The target was a transcriptional regulator from Achromobacter, possibly a single domain of it.

Target sequence: MMNLDDSGHYGPSYPALKRAIALARTQEALARILGVTQPAINKMLRSKAPLGAHHCVRIMAQLGISRQELRPTDFWEVWPDLPRPLSTASGDNTSSNQP

Starting antibody Fv, numbered sequentially along each chain: VH: EVQLVESGGGLVQPGGSLRLSCAASGFTFSDSWMNWVRQAPGKGLEWVGEIKNNNGVITTHYAESVKGRFTISRDDSKNSLYLQMNSLKTEDTAVYYCARQVLVITPEGVAISYFDPWGQGTTVTVSS VL: DIVMTQTPLSLSVTPGQPASISCKSSQSFDSEFDFIYLNWVLQKPGQSPQRLIYEVSNRASGVPDRFSGSGSGTDFTLKISRVEAEDVGVYYCMQLLELITFGQGTKLEIK

A model of the two together, with the target as the first chain:
């Protein structure tokens, strides 16, 4: 759960959505890519929830932003083909099969 | 060092065609956003168009004055940008520059964009 | 199309004196979630354009601190606190938000 330090914080997809706007140039252009209205883009930007998976796929397909970047806190729960990030300090490998 | 070198300019009659090239070095060309900008004699800068590659997603956009007549393309294996100019008009007489557009996006989502570098230019003269 | 309008179109300045160039856009850049892609480029006599200021106020590498940029909304300004002979050329503002456009240019000359 993302905690707010103040009332202005946004959800986990916000940095990637801002990147999507930068690559598309404007919110209107991103809206056309996603097949939604520009007010819907504003709602997505203000949302504290992760961006819906179908929008993530469209942004990846049209703008080249990865699903991991769009849902950085839970992409492995949404897409089984993407492995959960792992960190090992000593080199032990607990995975016997890697996708 | 980062360099862009244009070539292919020359004299052509109205209605003719010409292909400009821009050779790139010193950066990863396949990740780049590239632009053509022109400058008519004694006039200011005018954007011609762009070609962008975002993880294999290629897009192009053109100024209205050239749309349908000019085509921008790239060959990433040769680090080269091209401008195919068809149905040329006397108004297309200009020095043509290629320019790399840099985009930097911070983790906080702040985006910074600018043109760097610019090539030296190649001259196109369309004379009736 | 976003129209960028520069004033003045020509400046003649005594060395050591300040200069100021205005650039006005036909649309405001002050959206909460959109970025301000307002740049200044310099074209010295006989040379190709070169980067001068990016994102309104940031100097490019190698640009002296006598150059400064400011502005917001539709109104942007480039200032040179003390003009030097090497500053001669044509200054363009440009926006990179929608279909890139340039101002008409401001020619700076030394008196």
């Amino acid at each position: 759960m993302m905690n707010l330090d103040d009332s202005g914080h946004y959800g986990p997809s916000y940095p990637a959505l801002k990147r999507a706007i930068a690559l598309a140039r404007t919110q209107e252009a991103l809206a056309r890519i996603l097949g939604v209205t520009q007010p819907a883009i504003n709602k997505m930007l203000r949302s504290k929830a992760p961006l819906g998976a179908h929008h993530c796929v469209r942004i990846m397909a049209q703008l080249g932003i990865s699903r991991q970047e769009l849902r950085p806190t839970d992409f492995w729960e949404v897409w089984p083909d993407l492995p959960r990030p792992l960190s090992t300090a000593s080199g032990d490998n607990t995975s016997s099969n890697q996708p | 060092e980062v360099q862009l070198v244009e070539s292919g300019g020359g004299l052509v009659q109205p209605g003719g065609s010409l292909r400009l090239s821009c050779a790139a070095s010193g950066f990863t060309f396949s990740d780049s956003w590239m632009n053509w900008v022109r400058q008519a004699p004694g006039k200011g800068l005018e954007w011609v168009g762009e070609i962008k590659n975002n993880n294999g997603v290629i897009t192009t956009h053109y100024a209205e004055s050239v749309k349908g007549r000019f085509t921008i393309s790239r060959d990433d294996s040769k680090n080269s940008l091209y401008l195919q100019m068809n149905s040329l008009k006397t108004e297309d007489t200009a020095v043509y520059y290629c320019a790399r557009q840099v985009l930097v996006i911070t983790p906080e989502g702040v985006a910074i964009s600018y043109f760097d570098p610019w090539g030296q230019g190649t001259t196109v003269t369309v004379s009736s | 199309d976003i129209v960028m309008t520069q004033t003045p179109l020509s400046l003649s300045v005594t060395p050591g004196q300040p200069a100021s160039i205005s650039c006005k856009s036909s649309q405001s850049f002050d959206s909460e979630f959109d970025f301000i892609y307002l740049n200044w480029v310099l074209q010295k006599p006989g040379q190709s354009p070169q980067r001068l200021i990016y994102e309104v106020s940031n100097r490019a590498s190698g640009v002296p601190d006598r150059f400064s940029g400011s502005g917001s909304g539709t109104d942007f300004t480039l200032k040179i606190s003390r003009v030097e002979a090497e500053d001669v050329g044509v200054y363009y503002c440009m926006q990179l938000l929608e279909l890139i456009t340039f101002g008409q240019g401001t020619k700076l000359e030394i008196k």

All structures and changes in binding described here were computed from predicted interfaces, and none was measured.

## Mutant 1: VH L103T

VH L103T, in CDR-H3, was predicted to destabilize the complex, and the starting design remained the incumbent. The substitution exchanged a hydrophobic side chain for a smaller, polar one. Neither design could be placed reliably on the target, so no contact could be blamed.

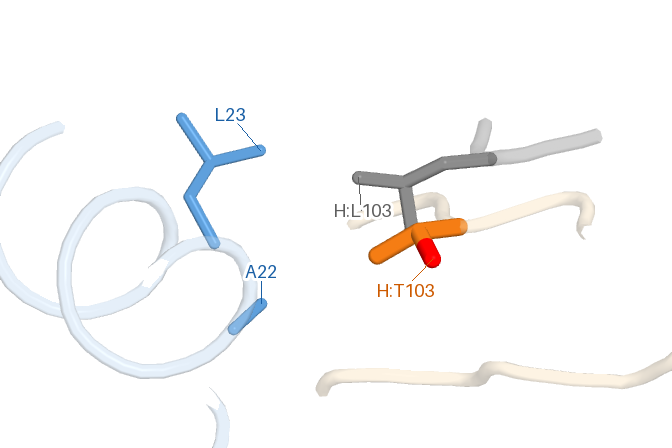
VH L103T is shown with the old side chain in gray, the new one in orange and target A22 and L23 in blue. Only one of the repeated predictions is pictured each time, with dashes for its possible hydrogen bonds; the text goes by what most predictions agree on, which may be fewer bonds.

## Mutant 2: VH E50D

With VH E50D in CDR-H2, the modelled interaction got weaker, and the substitution was dropped. Aspartate kept the negative charge but shortened its reach. The binding mode was uncertain before and after, which left the loss unexplained.

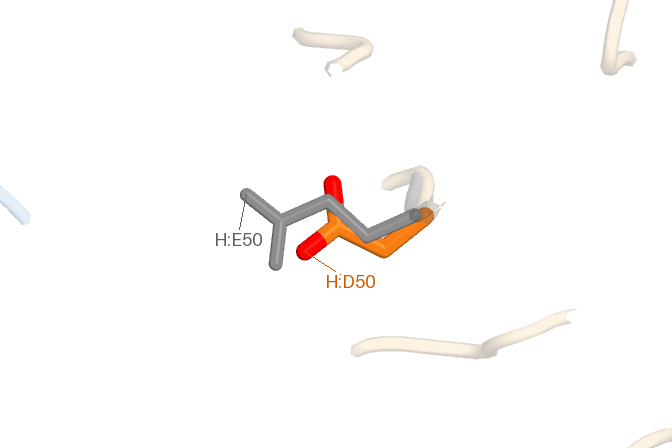
VH E50D is shown with the old binder laid onto the new pose and no target residue near enough to draw.

## Mutant 3: VH N54S

The CDR-H2 substitution VH N54S was predicted to be damaging and was not kept. A small hydroxyl replaced the amide, but without a dependable pose there was no telling what either group contacted.

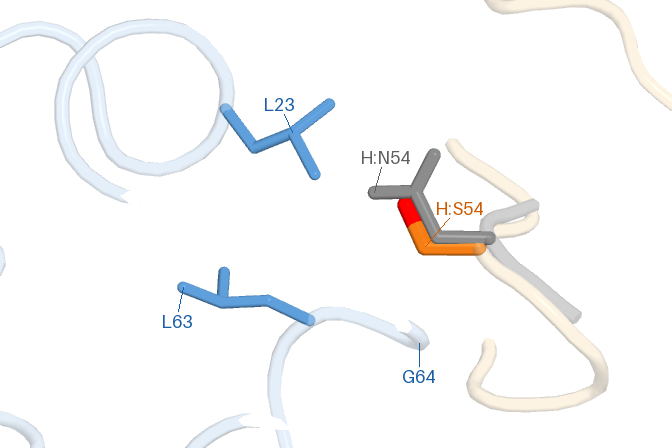
VH N54S is shown beside target L23, L63 and G64.

## Mutant 4: VL E32N

VL E32N, in CDR-L1, weakened the modelled interaction, leaving the starting design in place. It removed a negative charge and shortened the side chain. The placement of the Fv was still unsettled, so neither change could be tied to a partner on the target.

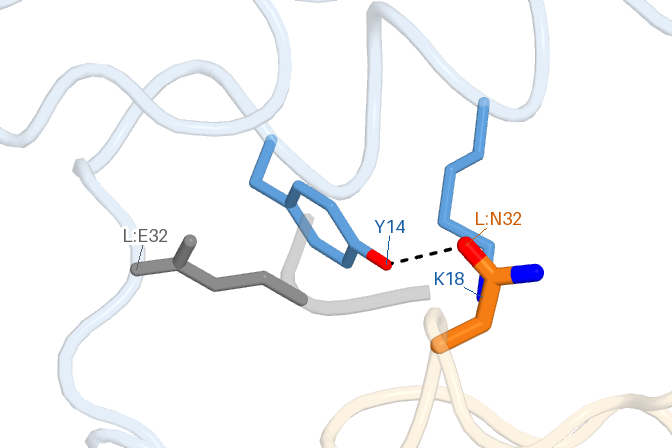
VL E32N is shown with target Y14 and K18, with the old binder superimposed on the new pose.

## Mutant 5: VL L97G

VL L97G, in CDR-L3, was predicted to stabilize the complex, and this mutant became the incumbent. The Fv now had a credible pose, in which VL G97 lay in light contact with target loop residues R25 and T26. Because glycine offered so little contact itself, the gain may have come from removing an obstructing side chain or from letting CDR-L3 bend differently.

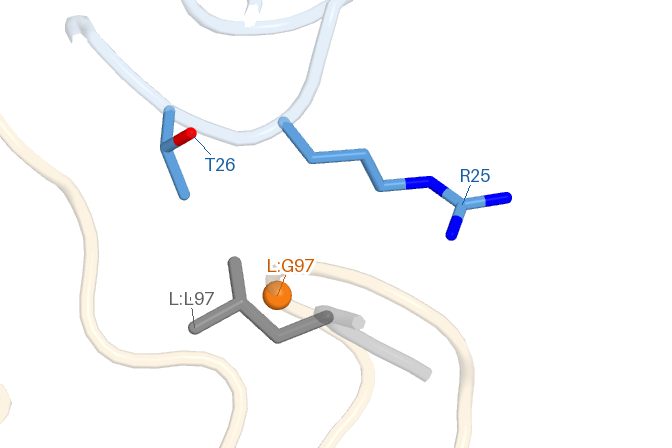
VL L97G is shown next to target R25 and T26.

## Mutant 6: VH Q101N

The modelled interaction got much stronger with VH Q101N in CDR-H3, which was carried forward alongside VL L97G. The glutamine had formed a hydrogen bond to target R25, whereas the shorter asparagine only grazed it.

Target R25 took other partners, resting against VH W33 and forming a hydrogen bond with VH S113 while giving up its salt bridge to VH E50. A close approach between the like charges of VL E98 and target E28 also disappeared. The shorter side chain probably allowed a better overall fit around the arginine, worth more than the polar contacts it cost.

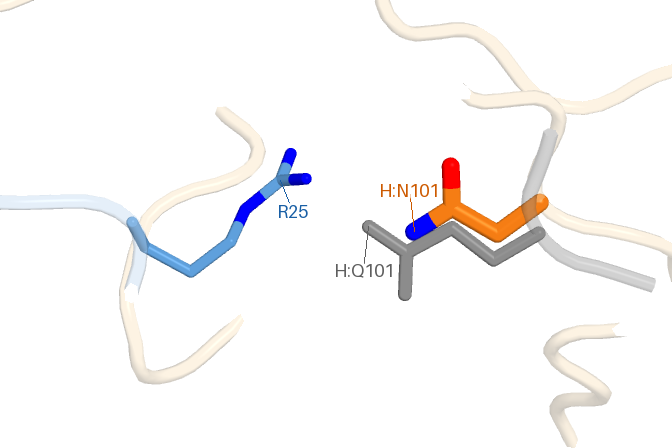
VH Q101N is shown with target R25.

## Mutant 7: VH E108D

VH E108D, in CDR-H3, was predicted to be tolerated but brought no gain, so the incumbent stood. Glutamate had brushed target L4, and aspartate made no lasting contact. That marginal touch seemed to contribute little.

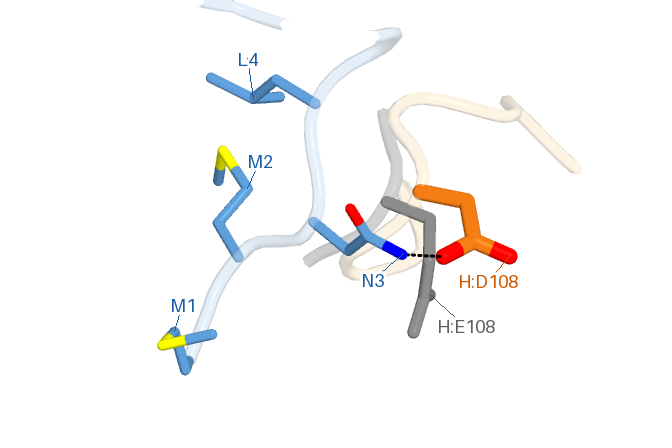
VH E108D is shown near target M1, M2, N3 and L4.

## Mutant 8: VH P107T + VL Y37I

The pair VH P107T + VL Y37I was predicted to destabilize the complex severely, and neither substitution was retained. VH position 107, in CDR-H3, had no consistent target contact as proline or threonine. In CDR-L1, VL Y37 had lain against target R25, which isoleucine scarcely reached.

Losing an aromatic face beside the arginine was a plausible cause. However, removing a proline could also have altered CDR-H3, and this mutant did not separate the two effects.

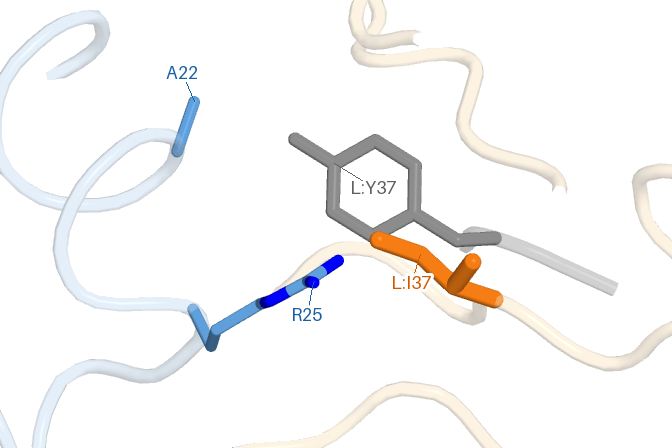
VL Y37I is shown with target A22 and R25.

## Mutant 9: VL I36T

VL I36T left the modelled interaction essentially unchanged and was not adopted. Neither side chain at this CDR-L1 position engaged the target steadily, which probably explained why a polar residue could stand in for a hydrophobic one.

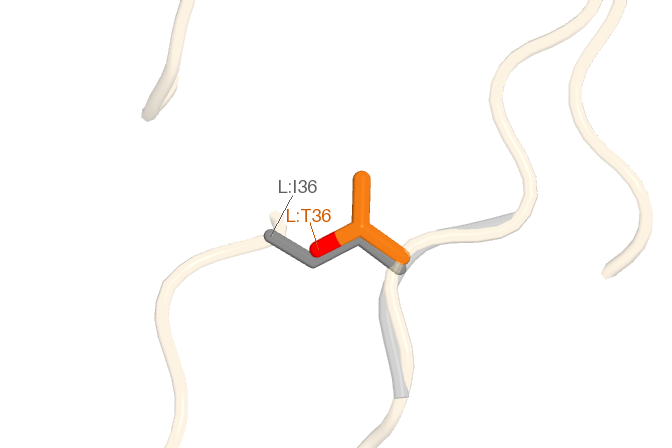
VL I36T is shown with no target residue close enough to appear.

## Mutant 10: VH S113W

VH S113W, in CDR-H3, was predicted to be highly damaging, and the incumbent kept its serine. The serine's hydrogen bond to target R25 gave way to tryptophan packing against that residue and bonding to the backbone of target A22. VH A111 also gained contact with target A22, and VH N54 shifted from target L23 to L63.

Around target R25, the VH E50 salt bridge returned and the like charge of VH K52 was no longer close, but packing with VH W33 was lost. Several of these changes looked favorable in isolation, suggesting that the bulky ring had disrupted an arrangement that mattered more.

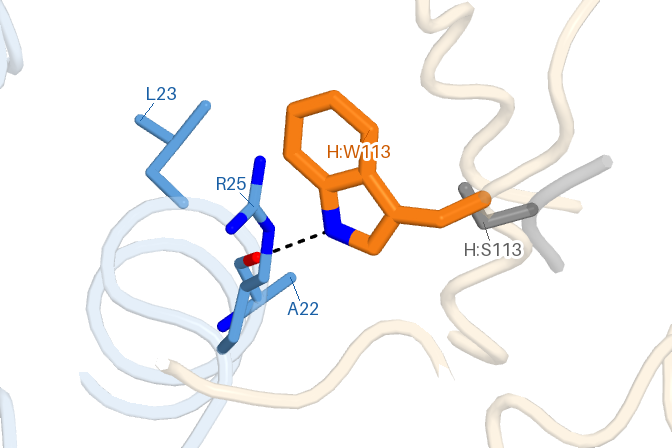
VH S113W is shown among target A22, L23 and R25.

## Mutant 11: VL D34Q

The CDR-L1 substitution VL D34Q was predicted to be neutral, and the incumbent was unchanged. Aspartate had sat against target T26 and Q27 and formed a hydrogen bond to the Q27 backbone. Glutamine only skimmed target R25, T26 and Q27. The contacts did not explain why this looser fit carried no evident cost.

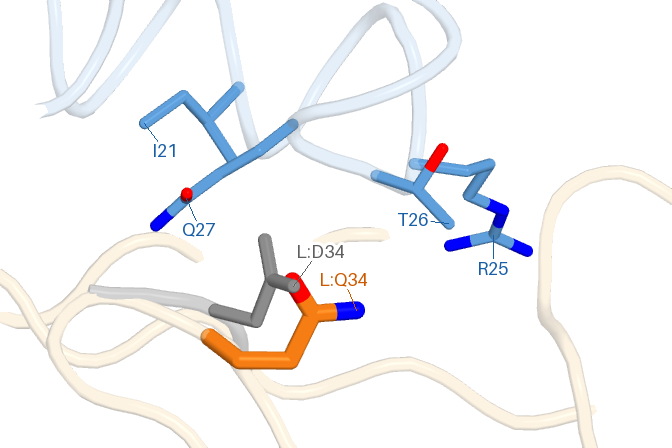
VL D34Q is shown with target I21, R25, T26 and Q27.

## Mutant 12: VL Y37R

With VL Y37R, the modelled interaction got weaker, so tyrosine stayed. The new arginine leaned on target T26, whereas the ring had supported target R25. That target arginine lost its hydrogen bond to VH S113 and picked up a salt bridge to VH E50 and packing with VL I100. As with isoleucine at this position, the missing aromatic surface was a likely liability, here perhaps compounded by a positive charge near target R25.

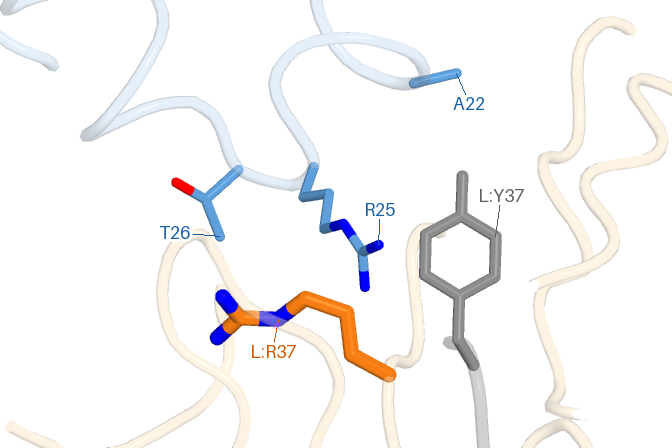
VL Y37R is shown beside target A22, R25 and T26.

## Mutant 13: VL L96H

VL L96H, in CDR-L3, was predicted to destabilize the complex and was set aside. Leucine had used its backbone to form a hydrogen bond with target R25. Histidine also bonded to that arginine, and the salt bridge between VH E50 and target R25 reappeared. Keeping a hydrogen bond was therefore not enough, possibly because the polar ring changed how the arginine was seated.

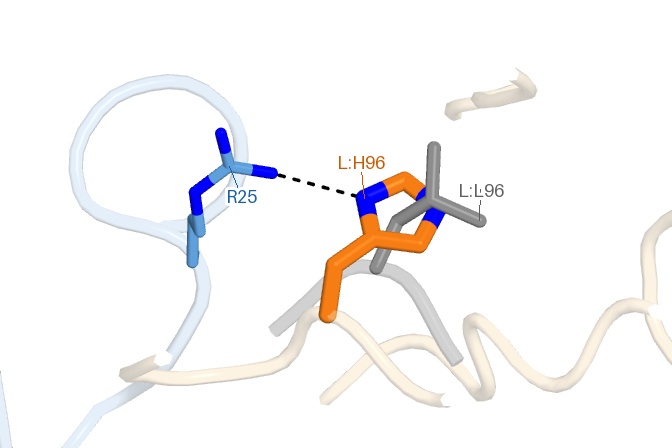
VL L96H is shown with target R25.

## Mutant 14: VH G109S + VH I112Y

Together, the CDR-H3 substitutions VH G109S + VH I112Y were predicted to be advantageous, and both entered the incumbent. Glycine had made only glancing contact with target L4 and K18, while serine settled against K18 on a target helix. VH position 112 had no persistent target contact before or after.

Serine may have helped by improving packing or restraining the loop, and tyrosine may have shaped the loop indirectly. Neither was tested alone, so the credit belonged to the pair.

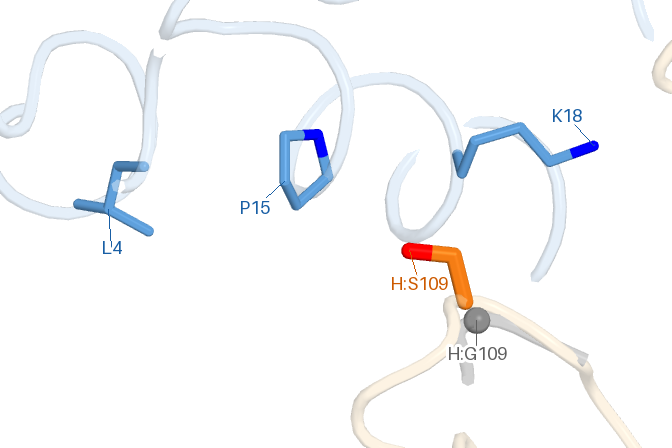
VH G109S is shown with target L4, P15 and K18.

## Mutant 15: VL Y37R

VL Y37R, now made in the updated incumbent, was again predicted to be damaging and was discarded. The tyrosine's packing against target R25 dwindled to faint contact with R25 and T26. VH K52 gained a hydrogen bond to the backbone of target L23, but the VL E32 backbone lost its bond to target Q27, and VL F33 came away from target N42.

The side effects differed between the two backgrounds. Both lost the ring against target R25, which strengthened the inference that this packing mattered.

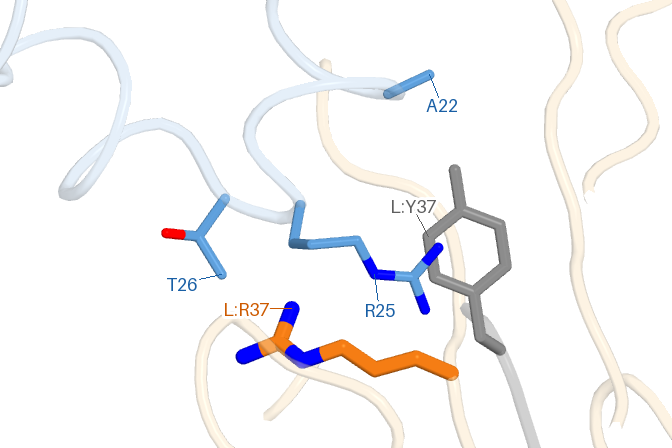
VL Y37R is shown with target A22, R25 and T26.

## Mutant 16: VH S109Y

VH S109Y was predicted to be tolerated, with no clear advantage, so the incumbent retained serine. Tyrosine kept the contact with target K18 and extended along the helix to target Y14 and P15. The position evidently had room for a large side chain, but the contacts did not show why the added surface earned nothing.

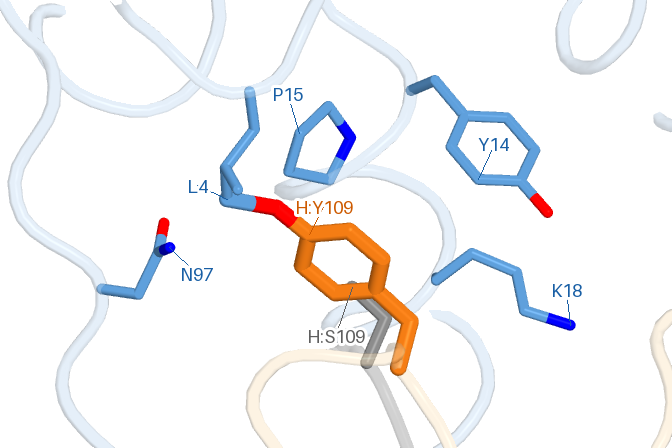
VH S109Y is shown with target L4, Y14, P15, K18 and N97.

## Mutant 17: VH W33I

The modelled interaction weakened with VH W33I in CDR-H1, and the substitution was not kept. Tryptophan had covered target L23 and R25, whereas isoleucine made only slight contact with R25. VH L103 came into contact with target L23, and the hydrogen bond from the VL E32 backbone to target Q27 was lost. A smaller aliphatic side chain apparently could not replace the broad, flat indole.

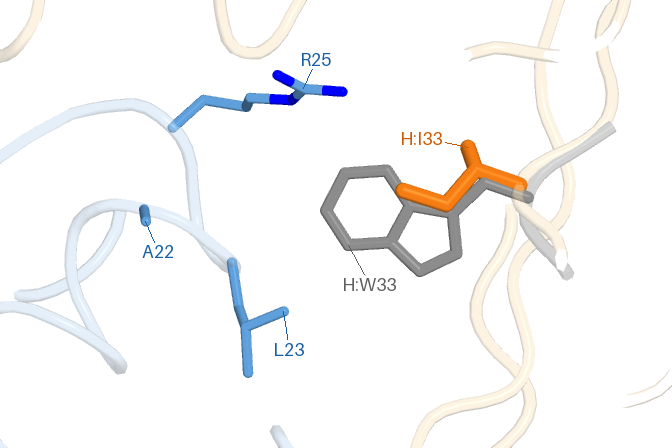
VH W33I is shown against target A22, L23 and R25.

## The final design

The best design was mutant 14, carrying VH Q101N + VH G109S + VH I112Y + VL L97G. Its modelled interaction was much stronger than that of the starting design, although the interface was predicted with only moderate confidence.

Final sequence: VH: EVQLVESGGGLVQPGGSLRLSCAASGFTFSDSWMNWVRQAPGKGLEWVGEIKNNNGVITTHYAESVKGRFTISRDDSKNSLYLQMNSLKTEDTAVYYCARNVLVITPESVAYSYFDPWGQGTTVTVSS VL: DIVMTQTPLSLSVTPGQPASISCKSSQSFDSEFDFIYLNWVLQKPGQSPQRLIYEVSNRASGVPDRFSGSGSGTDFTLKISRVEAEDVGVYYCMQLGELITFGQGTKLEIK

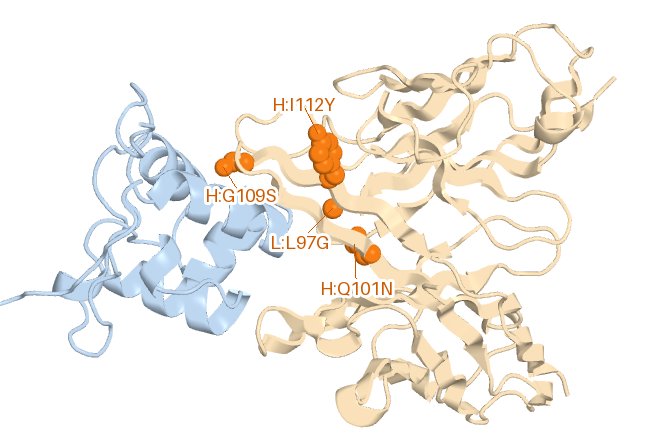
The whole final complex is shown with the target in pale blue, the binder in pale orange and the side chains that differ from the start as orange spheres.

## What the target wanted from a binder

Above all, the predictions favored a well-fitted site for target R25. It consisted of aromatic side chains at VH W33 and VL Y37, a small hydrogen-bonding side chain at VH S113, and a backbone hydrogen bond from VL L96. Nearby, smaller residues were preferred: asparagine over glutamine at VH 101 and glycine over leucine at VL 97.

Around that site, hydrophobic VL F33, VL F35 and VH I105 covered the target's helical surface, including Y14, K18, R19, I21 and A22. Acidic VL E32 and VL E98 paired with target R46 and R32, respectively. These contacts appeared in the final model but were not directly tested in that pose. Serine and tyrosine at VH 109 served about equally against target K18, and VH 108, VL 34 and VL 36 each accepted the one substitution tried.

The predictions disfavored replacing the aromatics beside target R25, putting tryptophan at VH 113 or putting histidine at VL 96. They also gave no reason to pursue a salt bridge from VH E50 to target R25, which vanished in a large gain and returned only in mutants predicted to bind more weakly. Preserving the aromatic packing and hydrogen bonds around that arginine was favored over simply adding contacts.